Sequential Substitutions in a Two-Helix Minibinder Against Ribosomal Protein S7

The most distinctive residue of this site was a glutamate near the start of a helix, just past a proline-containing loop, where it offered a negative charge amid largely nonpolar surroundings. The target was the 30S ribosomal protein S7 from the TACK group of archaea, a protein of the small ribosomal subunit.

Target sequence: MVRAVEYSAPNEDTTRIVYGGTVYHVSVDVSPLRRVDLALRFIADGVKEATFSNPKAIEEYLAEHLIMAADNNPNAPSVKKKNELERIAQASR

The glutamate is Glu59. The loop before it, Ser53 to Ala57, exposes Asn54 and Pro55, and the helix it belongs to continues through Leu62, Ala63 and Leu66. A second helix supplies Pro32, Leu33, Arg35, Asp37, Leu40, Ala44 and Val47, and the chain's start adds Met1, Val2 and Val5.

The starting design was a minibinder of 67 residues that met this surface with two helices.

Starting design: PYEQALEIVKDVLEAVLKLLKDIRKKVNKAYGGNPSDEIKIETNRILFGILLDALREARRRAREVLN

Its first helix ran from the target's Pro32 and Arg35, past the chain's start, to Glu59. Its second ran from the loop back along the target's central helix to Leu33. Structures and outcomes alike were computed, not measured: each verdict on binding came from a predicted score for the interface. Each design below carried its substitutions on the working design, the best found up to that point.

1. With R59Y, on the binder's second helix, the predicted association with the target seemed to hold, and the working design was kept. Arg59 had lain against the target's Asp37 and formed a salt bridge with it. Tyr59 still touched Asp37 and added a contact with Leu33, but the charge pairing was gone. The new contact with a nonpolar neighbor may have offset that loss.

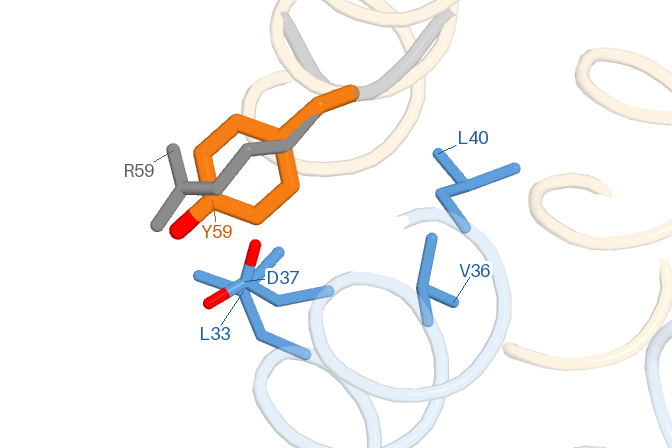
The close-up shows R59Y, with the old side chain in gray, the new one in orange, and the target's Leu33, Val36, Asp37 and Leu40 in blue. In every panel, a dashed line is a polar contact in that particular model; the text counts only contacts that most of the models share.

2. Relative to the working design, R24D was predicted to bind worse, and it was not carried forward. Arg24, near the end of the binder's first helix, had touched the target's Ala57 and Glu59 and formed a salt bridge with Glu59. Asp24 placed a second negative charge close to that glutamate. Repulsion in place of attraction is the likely reason; a new contact between the binder's Asn44 and the target's Thr51 did not make up for it.

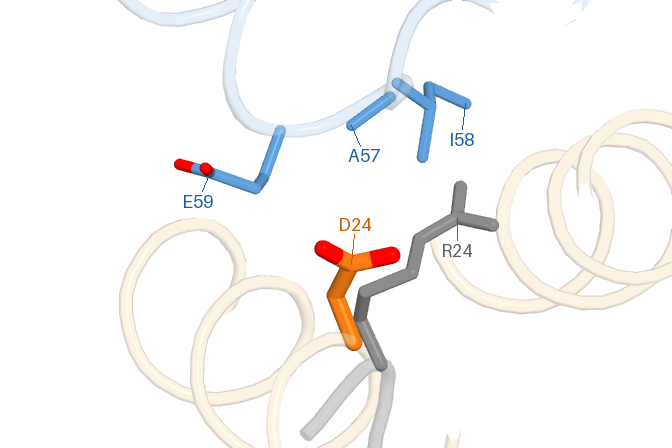
The close-up shows R24D beside the target's Ala57, Ile58 and Glu59.

3. The annotation for K10A was a probably better binder, by prediction, and this design became the working design. Position 10, on the first helix, faced the target's Met1 and Val2, and both lysine and alanine touched them. Elsewhere, the binder's Leu6 gained Glu6 of the target and Val9 gained Leu40, while Leu55 lost its firm contact with Ala44. A small nonpolar side chain probably suited this patch better than a charged one.

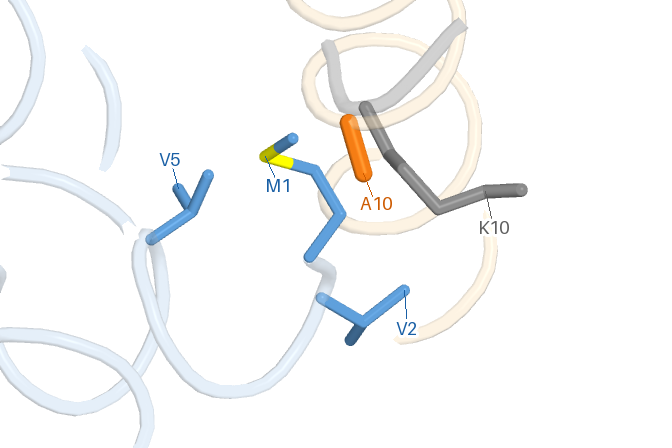
The close-up shows K10A beside the target's Met1, Val2 and Val5.

4. Basically, Y2F pushed predicted binding upward, and it was carried forward. Near the start of the binder's first helix, Tyr2 had rested against the target's Pro32 and Arg35. Phe2 kept both contacts and the aromatic ring, losing only the hydroxyl group. That polar group was probably a small burden beside the proline.

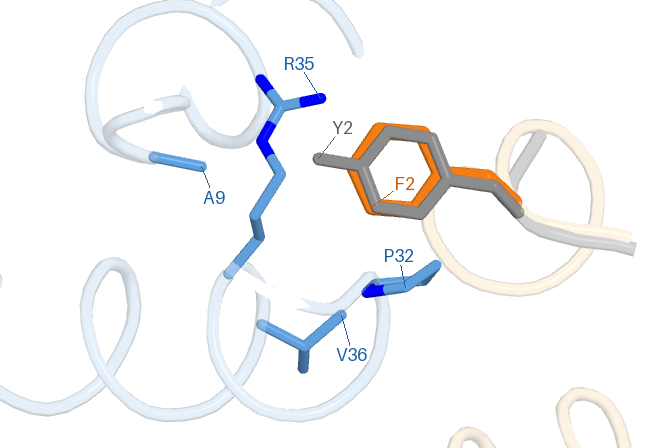
The close-up shows Y2F beside the target's Ala9, Pro32, Arg35 and Val36.

5. With E14I and L55M together, the predicted association seemed to improve, and the pair entered the working design. On the first helix, Glu14 had touched the target's Met1, and Ile14 did the same without the charge; the binder's Leu13 lost its own contact with Met1. On the second helix, Leu55 had only grazed Leu40 and Ala44, whereas Met55 lay firmly against Leu40, Ile43 and Ala44. Both changes plausibly suited nonpolar surroundings, but they were not tested apart, so the gain belongs to the pair.

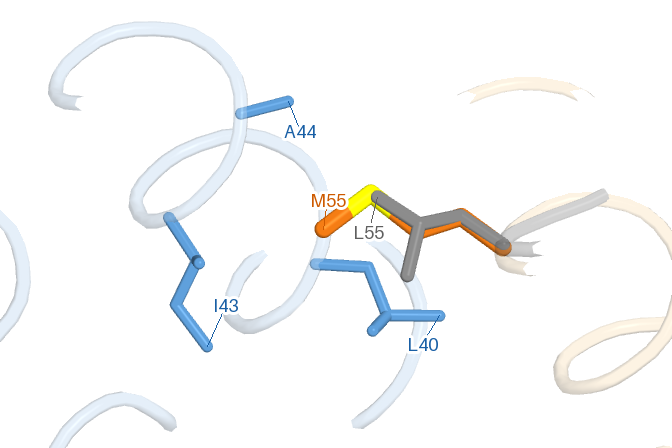
The close-up shows L55M beside the target's Leu40, Ile43 and Ala44.

6. Relative to the working design, E7Y was predicted to bind worse, and it was set aside. Glu7, on the first helix, had made only marginal contact with the target's Val2. Tyr7 settled against that valine, and the binder's Phe2 picked up Val36 as well. The contacts therefore grew while the prediction fell, and they do not explain why.

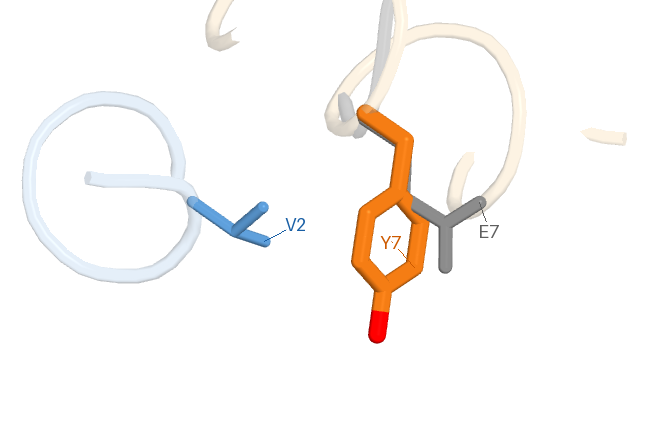
The close-up shows E7Y beside the target's Val2.

7. The annotation for N44Q with F48E was a probably much worse binder, by prediction, and the working design stood. Asn44, on the second helix, had used its side chain to hydrogen-bond to the backbone of the target's Asn54, Lys56 and Ile58; Gln44 kept the last two but lost Asn54. Phe48 had covered Val47, Lys48 and Ile58, and Glu48 kept only Ile58. Nearby, Asp37 and Lys40 of the binder both lost Pro55, and Arg24 lost Ala57. Replacing an aromatic ring with a charge probably hurt, though the two changes cannot be separated.

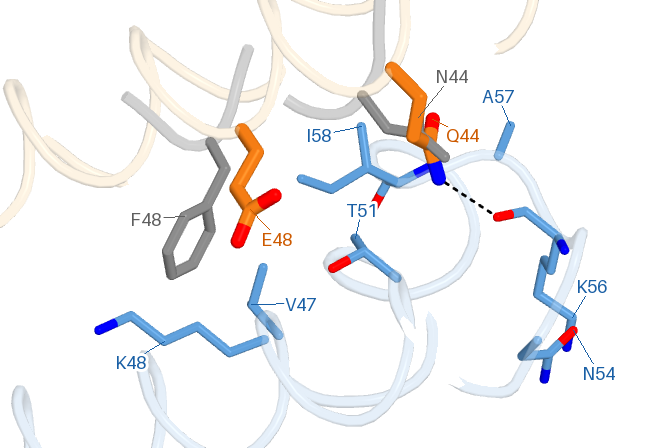
The close-up shows N44Q and F48E beside the target's Val47, Lys48, Thr51, Asn54, Lys56, Ala57 and Ile58.

8. Basically, L17K pushed predicted binding nowhere, and the working design was kept. Leu17, midway along the first helix, had touched the target's Glu59, Leu62 and Ala63. Lys17 held on to Leu62 and Ala63 but not Glu59. The binder's Lys21 also lost Glu59 and its Leu51 lost Leu62, while Glu7 gained Val2 and Leu13 gained Leu66. These gains and losses may have roughly balanced.

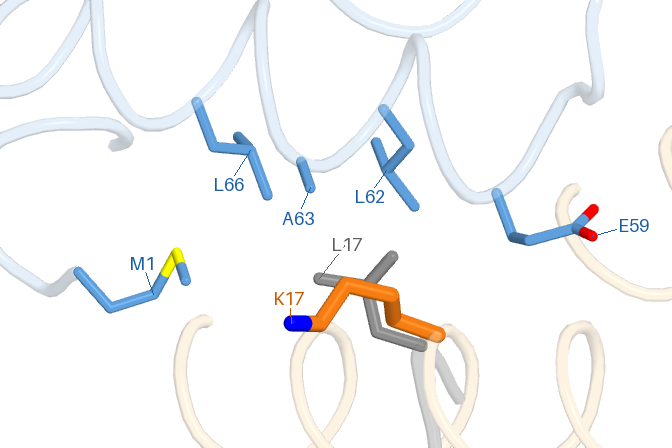
The close-up shows L17K beside the target's Met1, Glu59, Leu62, Ala63 and Leu66.

9. With L6W, the predicted association seemed to deteriorate badly, and the design was not carried forward. Leu6, on the first helix, had nestled against the target's Val2, Val5 and Glu6. Trp6 kept all three and reached Ala9, Arg35 and Val36 besides. More contact came with a much poorer prediction, possibly because so large a side chain did not fit comfortably in a space that had held leucine.

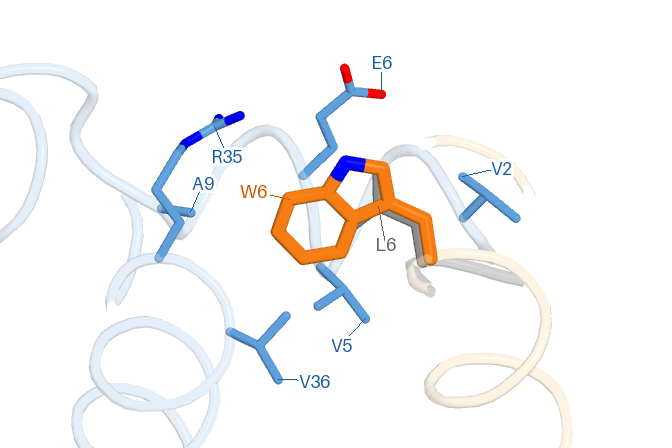
The close-up shows L6W beside the target's Val2, Val5, Glu6, Ala9, Arg35 and Val36.

10. Relative to the working design, L17A was predicted to bind about the same, and nothing was changed. The short Ala17 only grazed the target's Glu59 and Leu62, and it lost Ala63 altogether. As with lysine at this position, the binder's Glu7 gained Val2 and Leu13 gained Leu66; Leu13 also reached Leu40. The side chain at position 17 apparently contributed little of its own, or its loss was made good by these neighbors.

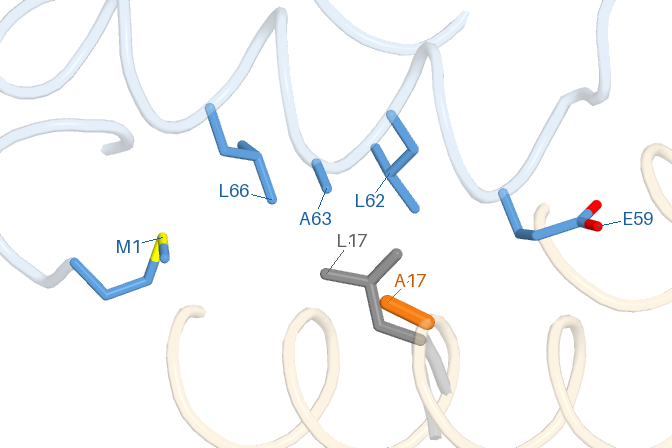
The close-up shows L17A beside the target's Met1, Glu59, Leu62, Ala63 and Leu66.

11. The annotation for F2Y was a probably worse binder, by prediction, and phenylalanine stayed. This substitution restored the original residue in the context of the later changes. Tyr2 touched the target's Pro32 and Arg35 just as Phe2 had, but the binder's Ala62 lost its contact with Val36. The result agreed with the earlier exchange in the other direction, and again suggested that the added hydroxyl was unwelcome here.

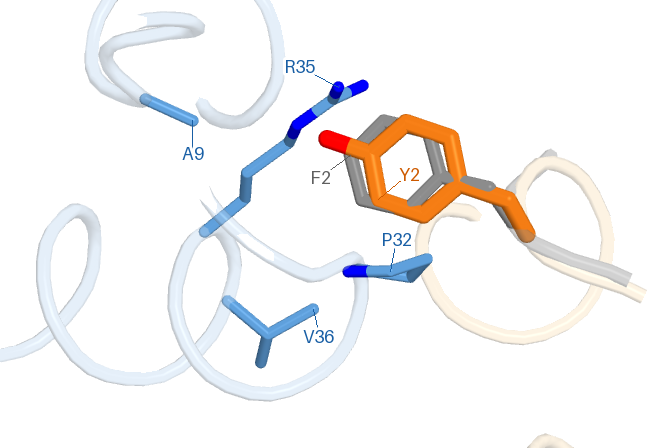
The close-up shows F2Y beside the target's Ala9, Pro32, Arg35 and Val36.

12. Basically, I41M with L47R pushed predicted binding downward, and the working design stood. On the second helix, Met41 kept the contacts of Ile41 with the target's Ser53, Asn54 and Pro55. Arg47 kept the contact of Leu47 with Ile58 and added a salt bridge to Glu59, while the binder's Arg24 gained one to Glu60. Nothing in these contacts accounts for the decline, and the pair does not show which substitution was responsible.

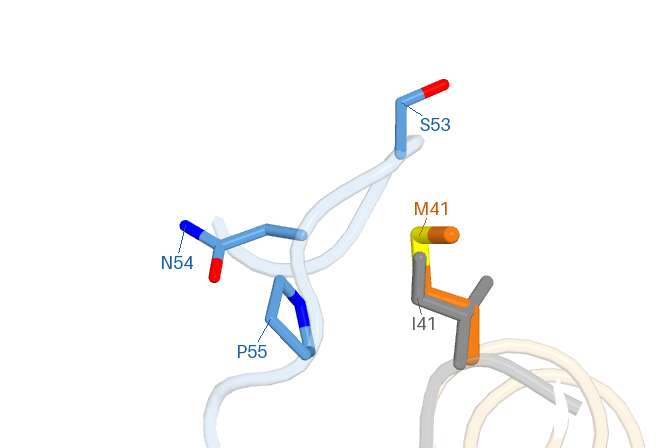
The close-up shows I41M beside the target's Ser53, Asn54 and Pro55.

13. With A10K, the predicted association seemed to deteriorate, and alanine was retained. Here too the original residue was restored. Lys10 touched the target's Met1 and Val2, the same pair that Ala10 had touched, so the contacts alone did not separate the two. The likelier difference was the charge, placed once more beside nonpolar side chains.

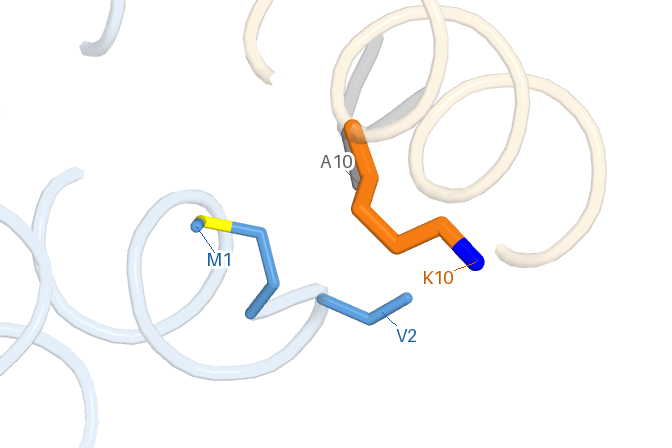
The close-up shows A10K beside the target's Met1 and Val2.

14. Relative to the working design, R59K was predicted to bind about the same, and arginine was kept. Lys59 preserved both the contact and the salt bridge with the target's Asp37. One positive side chain had simply replaced another, which probably explains the small effect. Tyrosine had also been tolerated here, so the position did not appear to depend strictly on charge.

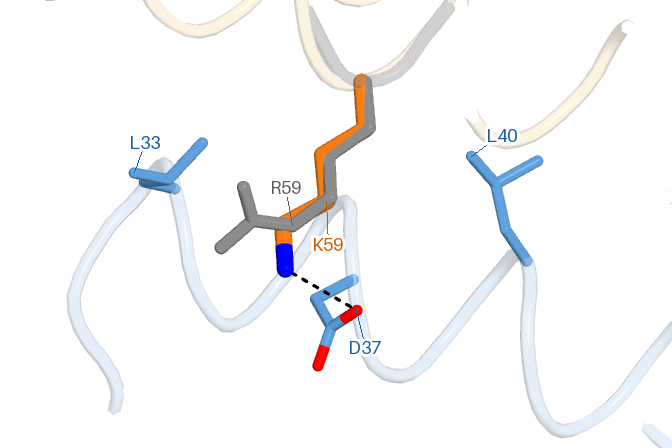
The close-up shows R59K beside the target's Leu33, Asp37 and Leu40.

15. The annotation for L52Q was a probably neutral change, by prediction, and the working design was left alone. Leu52, on the second helix, had only brushed the target's Ala44, and Gln52 made no steady contact with the target at all. With so little at stake in the interface, a polar side chain probably cost little.

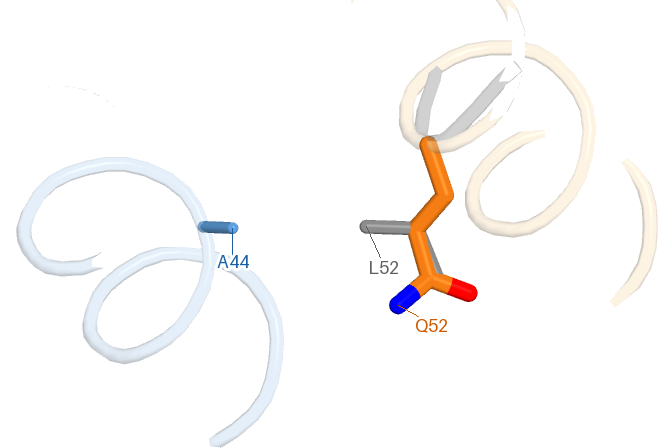
The close-up shows L52Q beside the target's Ala44.

16. Basically, L20S with L47F pushed predicted binding downward, and neither was carried forward. On the first helix, Ser20 still touched the target's Glu59, as Leu20 had. On the second, Phe47 kept Ile58 and added Glu59. The binder's Leu13 gained Leu66, but its Lys21 lost Glu59. The smaller, more polar serine may have weakened the packing, though the larger phenylalanine could equally have been at fault.

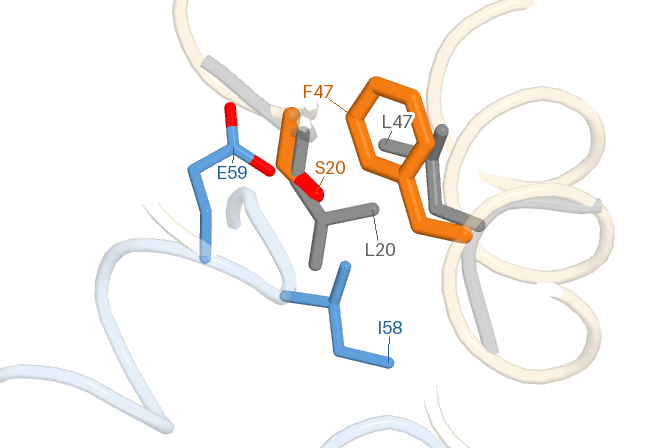
The close-up shows L47F and L20S beside the target's Ile58 and Glu59.

17. With K21H and M55W, the predicted association seemed to deteriorate badly, and the working design remained. His21, on the first helix, barely reached the target's Glu59, which Lys21 had touched firmly, and the binder's Leu17 lost that residue too. Trp55, on the second helix, kept Leu40, Ile43 and Ala44, added Leu62, and hydrogen-bonded through its side chain to the backbone of Leu40. Tryptophan's bulk may have outweighed these additions, but the histidine was present as well.

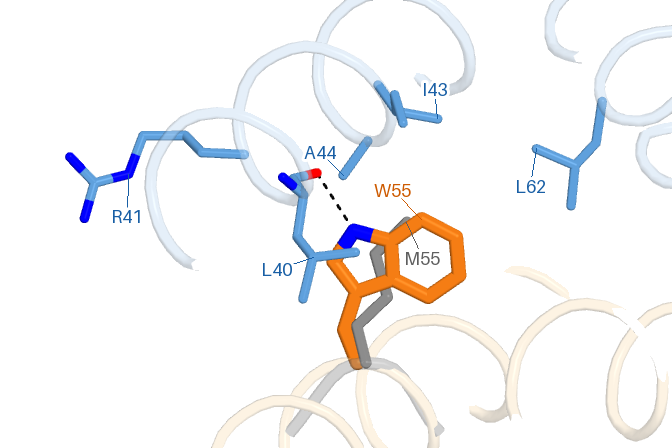
The close-up shows M55W beside the target's Leu40, Arg41, Ile43, Ala44 and Leu62.

The best design overall was therefore the one that combined K10A, Y2F, E14I and L55M. It was predicted to bind far better than the starting design, with a confidently modelled interface.

Final design: PFEQALEIVADVLIAVLKLLKDIRKKVNKAYGGNPSDEIKIETNRILFGILLDAMREARRRAREVLN

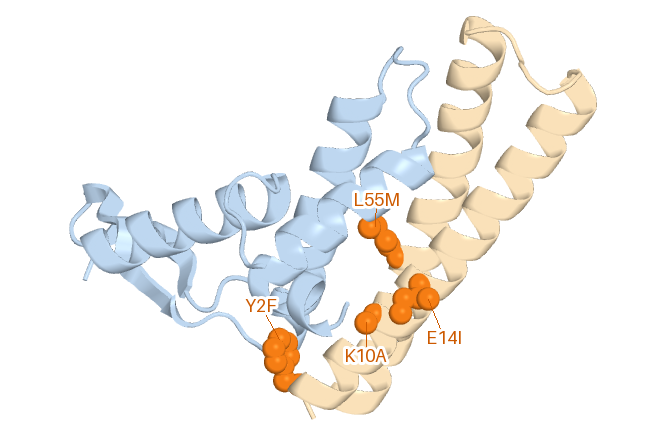
The whole final complex is shown with the target in pale blue, the binder in pale orange, and the side chains that differ from the start as orange spheres.

Taken together, the predictions favored a binder whose first helix turned modest, nonpolar side chains toward the start of the target chain. Position 10 called for alanine over lysine against Met1 and Val2, and position 6 for leucine over tryptophan. Position 2 favored phenylalanine over tyrosine beside Pro32 and Arg35. Isoleucine at 14 and methionine at 55 were favored as a pair, with their separate shares unknown.

Near Glu59, a positive side chain at position 24 was favored and a negative one was to be avoided. Around the loop and Ile58, the predictions supported keeping Asn44, Phe48 and Leu47, although every substitution there was tested alongside another. The same doubt covers Ile41, Leu20 and Lys21, and the poor showing of tryptophan at 55.

Positions 17, 52 and 59 tolerated every change tried, which leaves them freer for other design needs. Finally, added contacts were a poor guide on their own: Tyr7 and Trp6 both touched more of the target and were still predicted to bind worse. What this target appears to want is nonpolar side chains of fitting size, a positive charge facing Glu59, and no bulk or stray charge forced against its nonpolar patches.